Engineer: The target is an anti-sigma factor antagonist from Pontibacter.

Target sequence: MAVIVQQVQDCHFITAIGCFNGDDCRQLRQVIADAKDQHIRHVLVDCERITSVTTEALRIVLSQTTHAEATGINLLFYHVNTKTQEIIDKTGLDSVLHIVLSLKEAYQYCKQHT

Starting binder: QQNQQDRSEEERELQGYYSADEIARIRKARLVVKLRRLYRKVAREARRSGDPILYAILAILEAILRYLLSQ

This is the structural model for those sequences.
Amino acid sequence: MAVIVQQVQDCHFITAIGCFNGDDCRQLRQVIADAKDQHIRHVLVDCERITSVTTEALRIVLSQTTHAEATGINLLFYHVNTKTQEIIDKTGLDSVLHIVLSLKEAYQYCKQHT
Amino acid sequence: QQNQQDRSEEERELQGYYSADEIARIRKARLVVKLRRLYRKVAREARRSGDPILYAILAILEAILRYLLSQ
């Protein structure tokens, strides 16, 4: 998983780019912990490489989203493909997952919710 | 529609009145309520449709809830 840390004006964020596999949970958990230590409120996950909804991917995404929320970090997902978005909408997972359409929208959200 | 915007505003207000430990407990309590609500919704849909992915989601939510409540 690749990590990009950026600051835009008064908003700090970490962009994590990954394929969700067995090691991504540990890496993402560390990214969230580092964000908390740096007083960064938003962590962005680029989902371009996530092409199918597997039980393992769901486990990682849900566990990390709940961990981030418990620590006061907004975990945002972008570049979610249409098939995956339809599954999220059908299941009601959009009530706990924060999905934005693009990196641009993620930045706009960050600026509005510092 | 998500209530992320409203939740962020509530957290800012809480930081003016509560310690960091109290805020963490409030976040956890709110998260548990949200996850239980989601669990009930998914359970109803799983029973209606029989979709195996919904049962997988239920198992994941149950594990997360047990972890949060054991802390």

Analyst: All structures and binding effects here are computed, and only experiments could confirm them.

Engineer: What does L31F/D51E do? Binder L31, in helix 2, rests against target T66 and E69, while D51, in a loop, forms a salt bridge with target K90.

Analyst: It scores far above the start and becomes the best design so far. The binder shifts, and F31 covers target T65, T66, E69 and V96, plausibly because its ring spans more surface. E51 has no steady partner. Binder R27 replaces K34 in pairing with target E69, and L68 replaces L35 against target T66. Neither mutation can be credited alone.

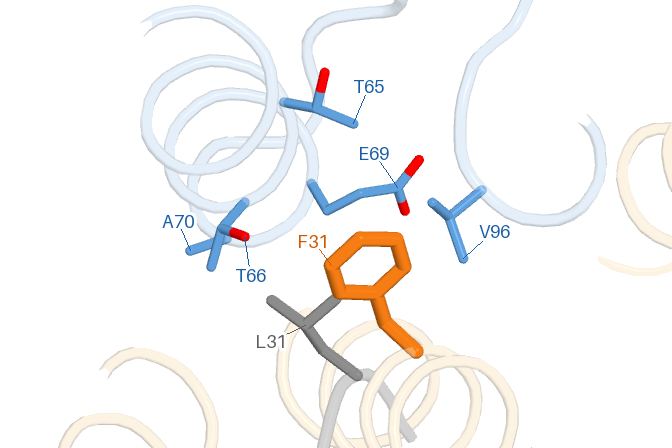
L31F beside target T65, T66, E69 and V96, with the old side chain gray, the new one orange and target residues blue. Dashes in these pictures mark polar contacts in a single prediction; the text goes by what most predictions agree on, which may be fewer bonds.

Engineer: And Q15R/F31N/K34R/I57V? Q15 has no stable contact, F31 covers that patch, K34 grazes target S95 and V96, and I57, in helix 3, meets target L58, T91 and L93.

Analyst: This is predicted to destabilize the complex severely, and no reliable pose emerges. A small amide replaces the ring and valine shortens I57, so lost hydrophobic packing is a likely cause.

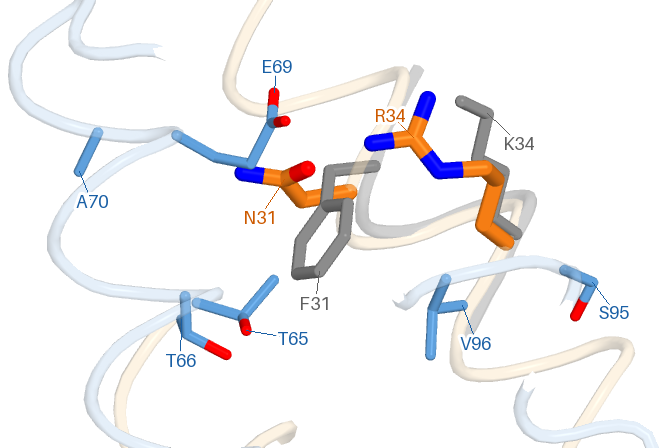
F31N and K34R overlaid on the earlier pose, near target T65, T66, E69 and V96.

Engineer: What about Q15E/F31D, changing the same free glutamine and the same ring?

Analyst: The variant scores far below the best design so far. The binder sits differently, with neither new residue holding a contact. Aspartate probably suits position 31 poorly, offering little nonpolar surface and a negative charge near target E69.

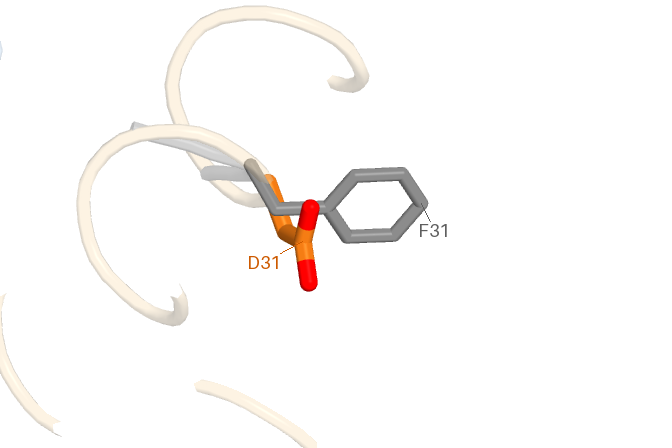
F31D with the old binder overlaid on the new pose and no target residue close enough to draw.

Engineer: Next is Q1Y/I60G/L61K/L68A. Q1 is free. In helix 3, I60 lies against target L58, R59 and L62, L61 brushes target L62, and L68 meets target T66.

Analyst: The predicted effect is strongly deleterious, with no dependable placement. Helix 3 loses much of its hydrophobic face, and glycine may also weaken the helix itself.

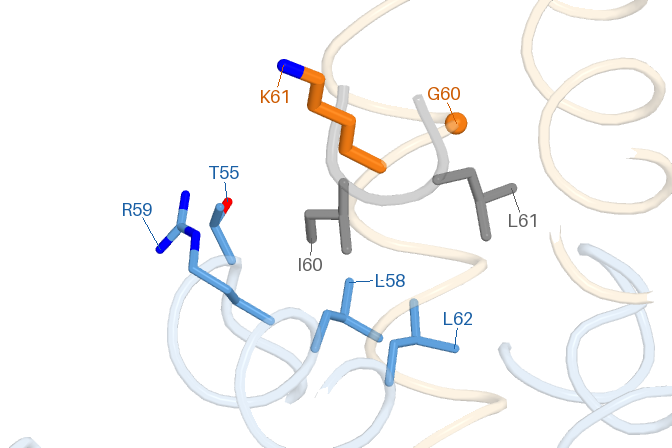
I60G and L61K overlaid on the earlier pose, near target T55, L58, R59 and L62.

Engineer: How does R27Y/K34R/I53R/L61I fare? Binder R27 pairs with target E69 and touches G72, close to the like charge of target R41. I53 contacts target L58, while K34 and L61 touch only lightly.

Analyst: It scores far below the best design so far. The pose shifts: Y27 lands on target T91, R34 hydrogen-bonds to target S95 and leans on V96, and F31 leaves target T65. R53 and I61 hold no contact. Putting a charge where I53 met a leucine may be part of the cost.

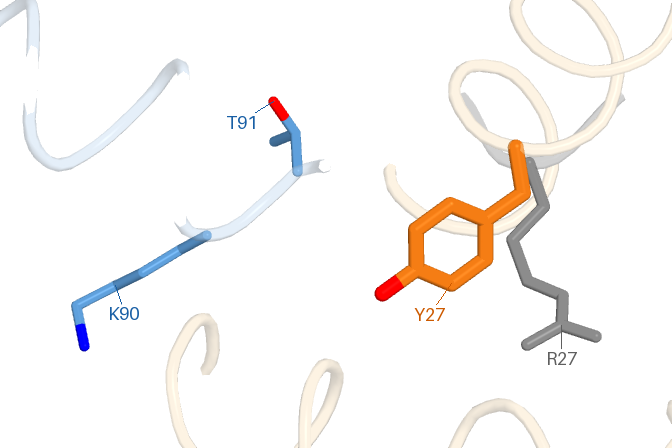
R27Y near target K90 and T91, with the old binder overlaid on the new pose.

Engineer: Take K34R/V42G/A56S/L68A. Binder K34, V42 and A56 skim target S95/V96, T91 and T55 respectively, and L68 rests on target T66.

Analyst: Substantial destabilization is predicted, and the binding position is uncertain. Glycine and serine favor helices less than the residues they replace, and alanine shortens L68, so both fold and packing could suffer.

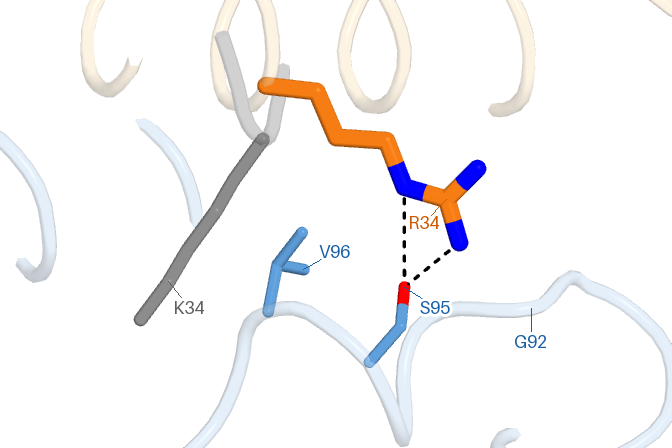
K34R beside target G92, S95 and V96.

Engineer: What happens with E9N/R27E? E9 has no lasting contact, and R27 makes the salt bridge to target E69.

Analyst: That is predicted to be highly deleterious, leaving no trustworthy pose. Glutamate at 27 could repel target E69, although the asparagine might also unsettle helix 1.

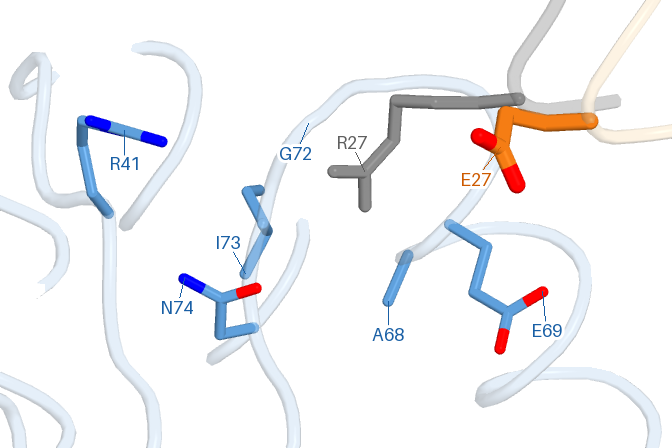
R27E beside target R41, E69, G72 and N74.

Engineer: And R27Q/F31L/L38S/L61I? Besides R27, F31 and the lightly touching L61, this changes L38, which nestles against target G92, L93 and V96.

Analyst: It falls far below the best design so far, without a convincing pose. Helix 2 gives up its charge at 27, its ring at 31 and its leucine at 38 together. Serine seems a poor match for that largely nonpolar patch.

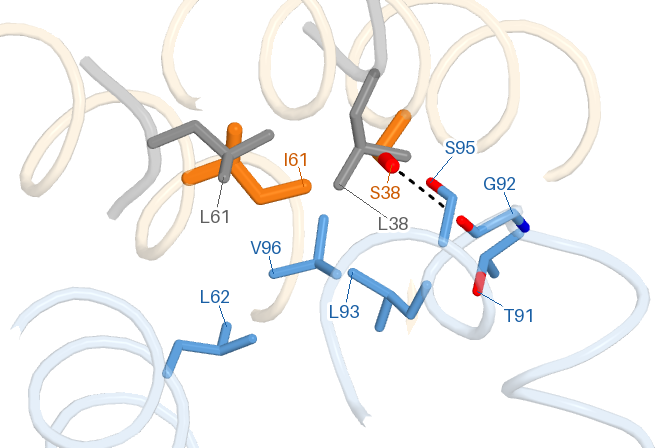
L38S and L61I beside target L62, G92, L93 and V96.

Engineer: Consider L35E/I53M/L54R/I60V. Binder L35 grazes target V96, I53 meets target L58, L54 meets target T91, and I60 spans target L58, R59 and L62.

Analyst: The complex is predicted to be greatly destabilized, and the binder cannot be placed with confidence. Charges replace leucines on the contact face while I60 shrinks, which probably disrupts the hydrophobic packing.

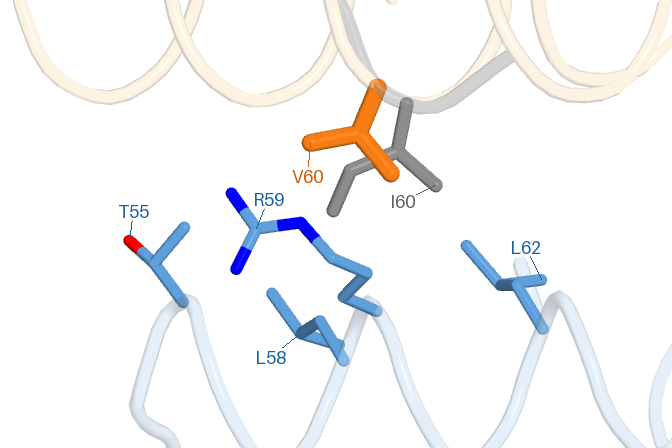
I60V overlaid on the earlier pose, near target T55, L58, R59 and L62.

Engineer: What of K41R/A56Q? Binder K41 just reaches target G92, and A56 just reaches target T55.

Analyst: This one scores below the best design so far. Yet the new arginine lies against target G92, and Q56 both touches and hydrogen-bonds to target T55. These added contacts do not explain the decline.

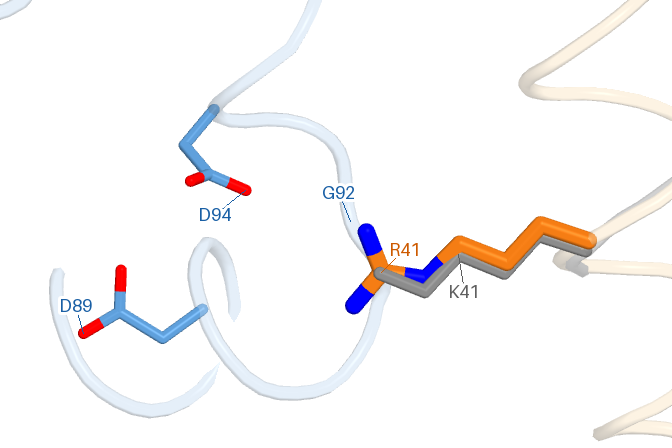
K41R beside target D89, G92 and D94.

Engineer: Then R12N/Q15H/F31E/K34A? R12 and Q15 have no steady partners, F31 covers its patch around target T66, and K34 skims target S95 and V96.

Analyst: The prediction is strongly deleterious, with no reliable pose. Every variant with a polar or acidic residue at 31 has done badly, which suggests a need for nonpolar surface there, though each carried other mutations.

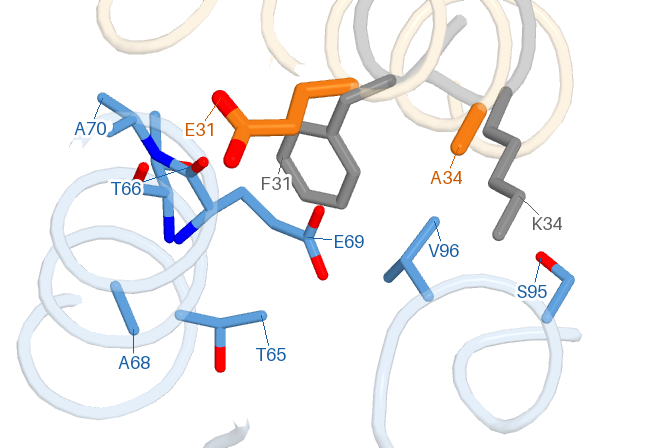
F31E and K34A overlaid on the earlier pose, near target T65, T66, E69 and V96.

Engineer: How about E13I/K34R/K41R/I64V? E13 is free, both lysines touch lightly, and I64 sits against target L62 and T66.

Analyst: It scores far below the best design so far, and its placement is unresolved. Trimming I64 may leave a gap beside target L62, but K41R also appeared in an earlier losing variant, so the blame is unclear.

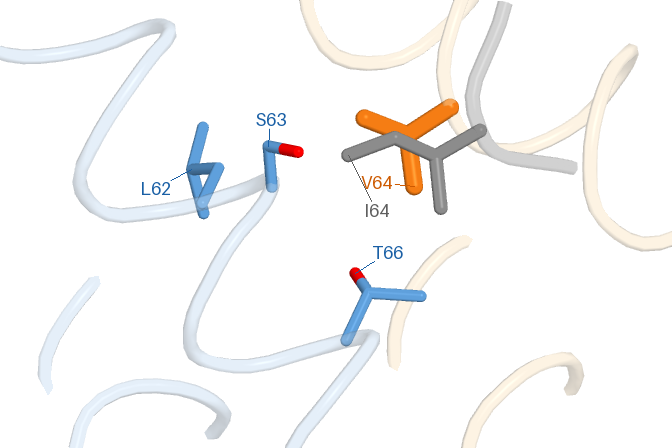
I64V beside target L62, S63 and T66.

Engineer: What does Q4K/Q5K do? Neither glutamine, both in helix 1, holds a steady contact in the best design so far.

Analyst: It is predicted to be neutral and is not kept. The lysines find no partners either, which probably explains the indifference.

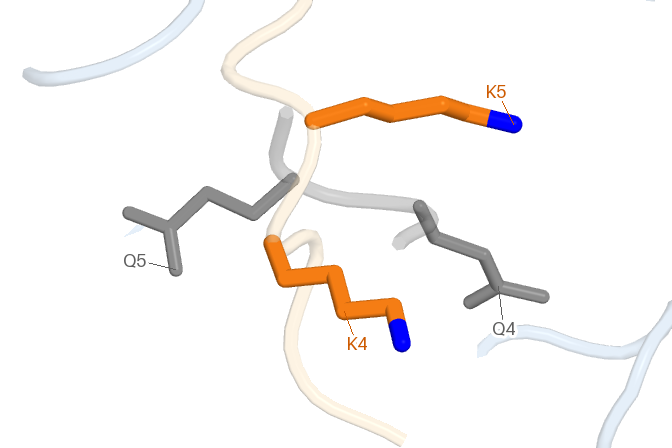
Q4K and Q5K with the old binder overlaid on the new pose and no target residue near enough to draw.

Engineer: And S8E/R48A/L68G/S70A? Binder S8 brushes target H113, L68 rests on target T66, and R48 and S70 have no stable contacts.

Analyst: This is predicted to destabilize the complex. None of the new residues holds a contact, and R27 loses its salt bridge. Binder L69 moves onto target T66 and L35 onto target V96, perhaps partly offsetting the missing L68 side chain.

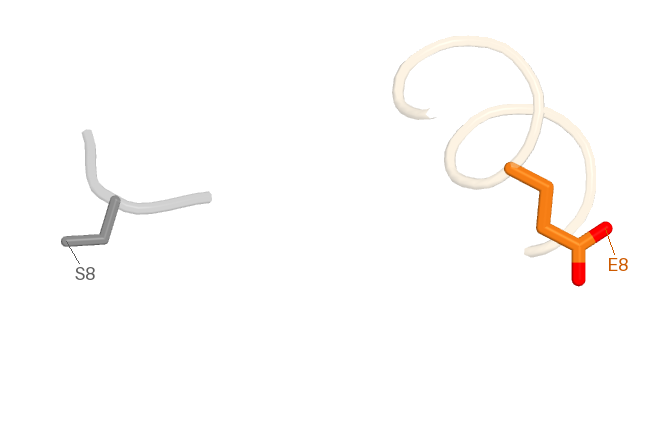
S8E with the old binder overlaid on the new pose and no target residue within drawing range.

Engineer: What about Q1L/R12N/R27Y/L54A? Q1 and R12 are free, R27 pairs with target E69, and L54 lies on target T91.

Analyst: It scores about level with the best design so far, which stays. L1, N12 and A54 hold no contacts, and Y27 only grazes target E69. However, binder R7 now pairs with target E69, and binder K41 settles on target G92, possibly compensating. So R27 and L54 are replaceable here, and R27Y alone is unlikely to explain the earlier large drop.

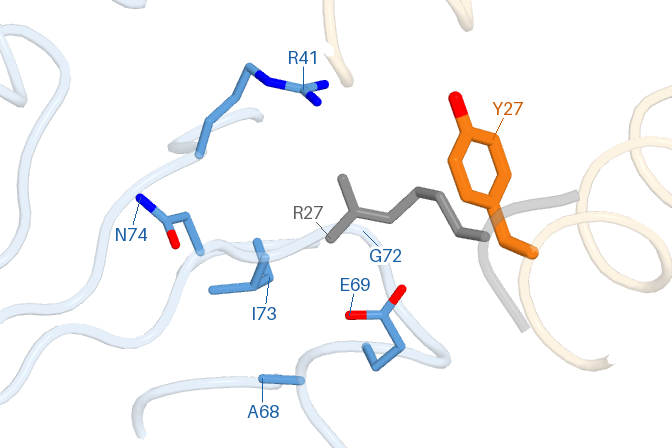
R27Y beside target R41, E69, G72 and N74.

Engineer: How does E11Q/A24V/K28R/K34R do? E11 and K28 lack steady contacts, A24 grazes target A70, and K34 grazes target S95 and V96.

Analyst: It is predicted to be beneficial and becomes the best design so far. Q11 rests against target H113, V24 lightly touches target E69 through G72, R34 skims target E69, S95 and V96, and R28 stays free. Binder R27 gains a hydrogen bond to target N74, and L35 meets target V96. Small gains around the rim may add up, though no mutation is isolated. K34R is evidently tolerated here, despite appearing in several losing variants.

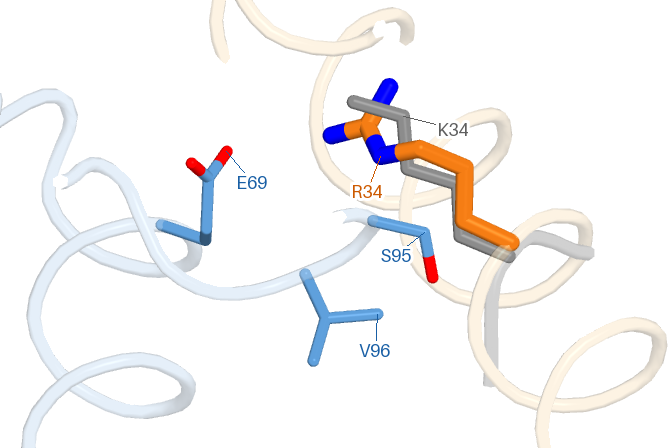
K34R beside target E69, S95 and V96.

Engineer: And K41F/E51L on that design? Binder K41 lightly touches target D89, K90, T91 and G92, while E51 has no steady partner.

Analyst: It scores far below the best design so far, with no dependable pose. Both mutations replace charges with hydrophobic groups, which may suit this polar edge poorly.

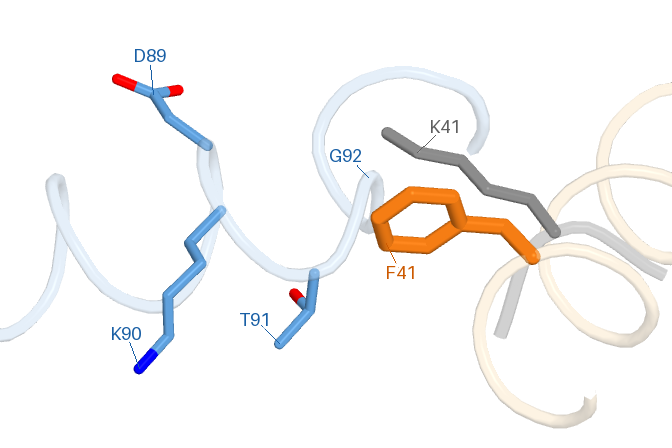
K41F overlaid on the earlier pose, near target D89, K90, T91 and G92.

Engineer: Which design is best overall?

Analyst: The one carrying E11Q/A24V/K28R/L31F/K34R/D51E. It scores far above the start, and its interface is predicted with confidence.

Final binder: QQNQQDRSEEQRELQGYYSADEIVRIRRARFVVRLRRLYRKVAREARRSGEPILYAILAILEAILRYLLSQ

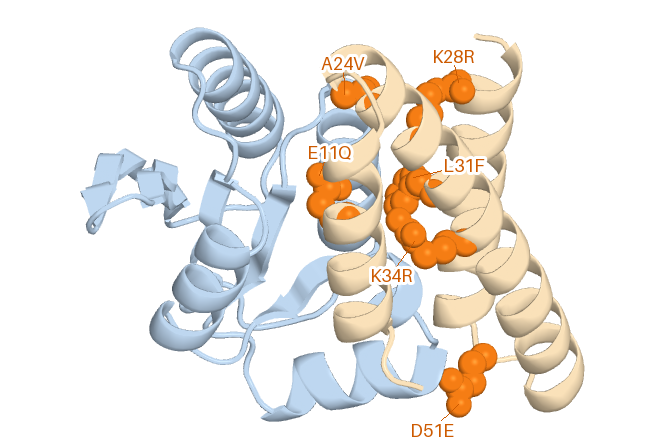
The whole final complex, with the target pale blue, the binder pale orange and side chains that differ from the start as orange spheres.

Engineer: What does this target want from a binder?

Analyst: The predictions favor a broad hydrophobic face across two helices. Helix 2 supplies an aromatic F31 over target T65, T66, E69 and V96, with L35 on target V96 and L38 on target G92, L93 and V96. Helix 3 supplies bulky aliphatic I53, I57, I60, I64 and L68 along target L58, L62, T66 and L93.

At the rim, they favor an arginine paired with target E69, usually from position 27, and polar side chains on helix 1. In the final model, binder N3 hydrogen-bonds to target D94, Q4 to target H98, and R12 to target Q112, although position 12 tolerated a change earlier.

They disfavor polar residues at 31, an acid at 27, shortened or charged residues in the hydrophobic core, glycine within the helices, and hydrophobic replacements at 41 and 51 together. Since the mutations came in groups, these are trends rather than rules for single positions.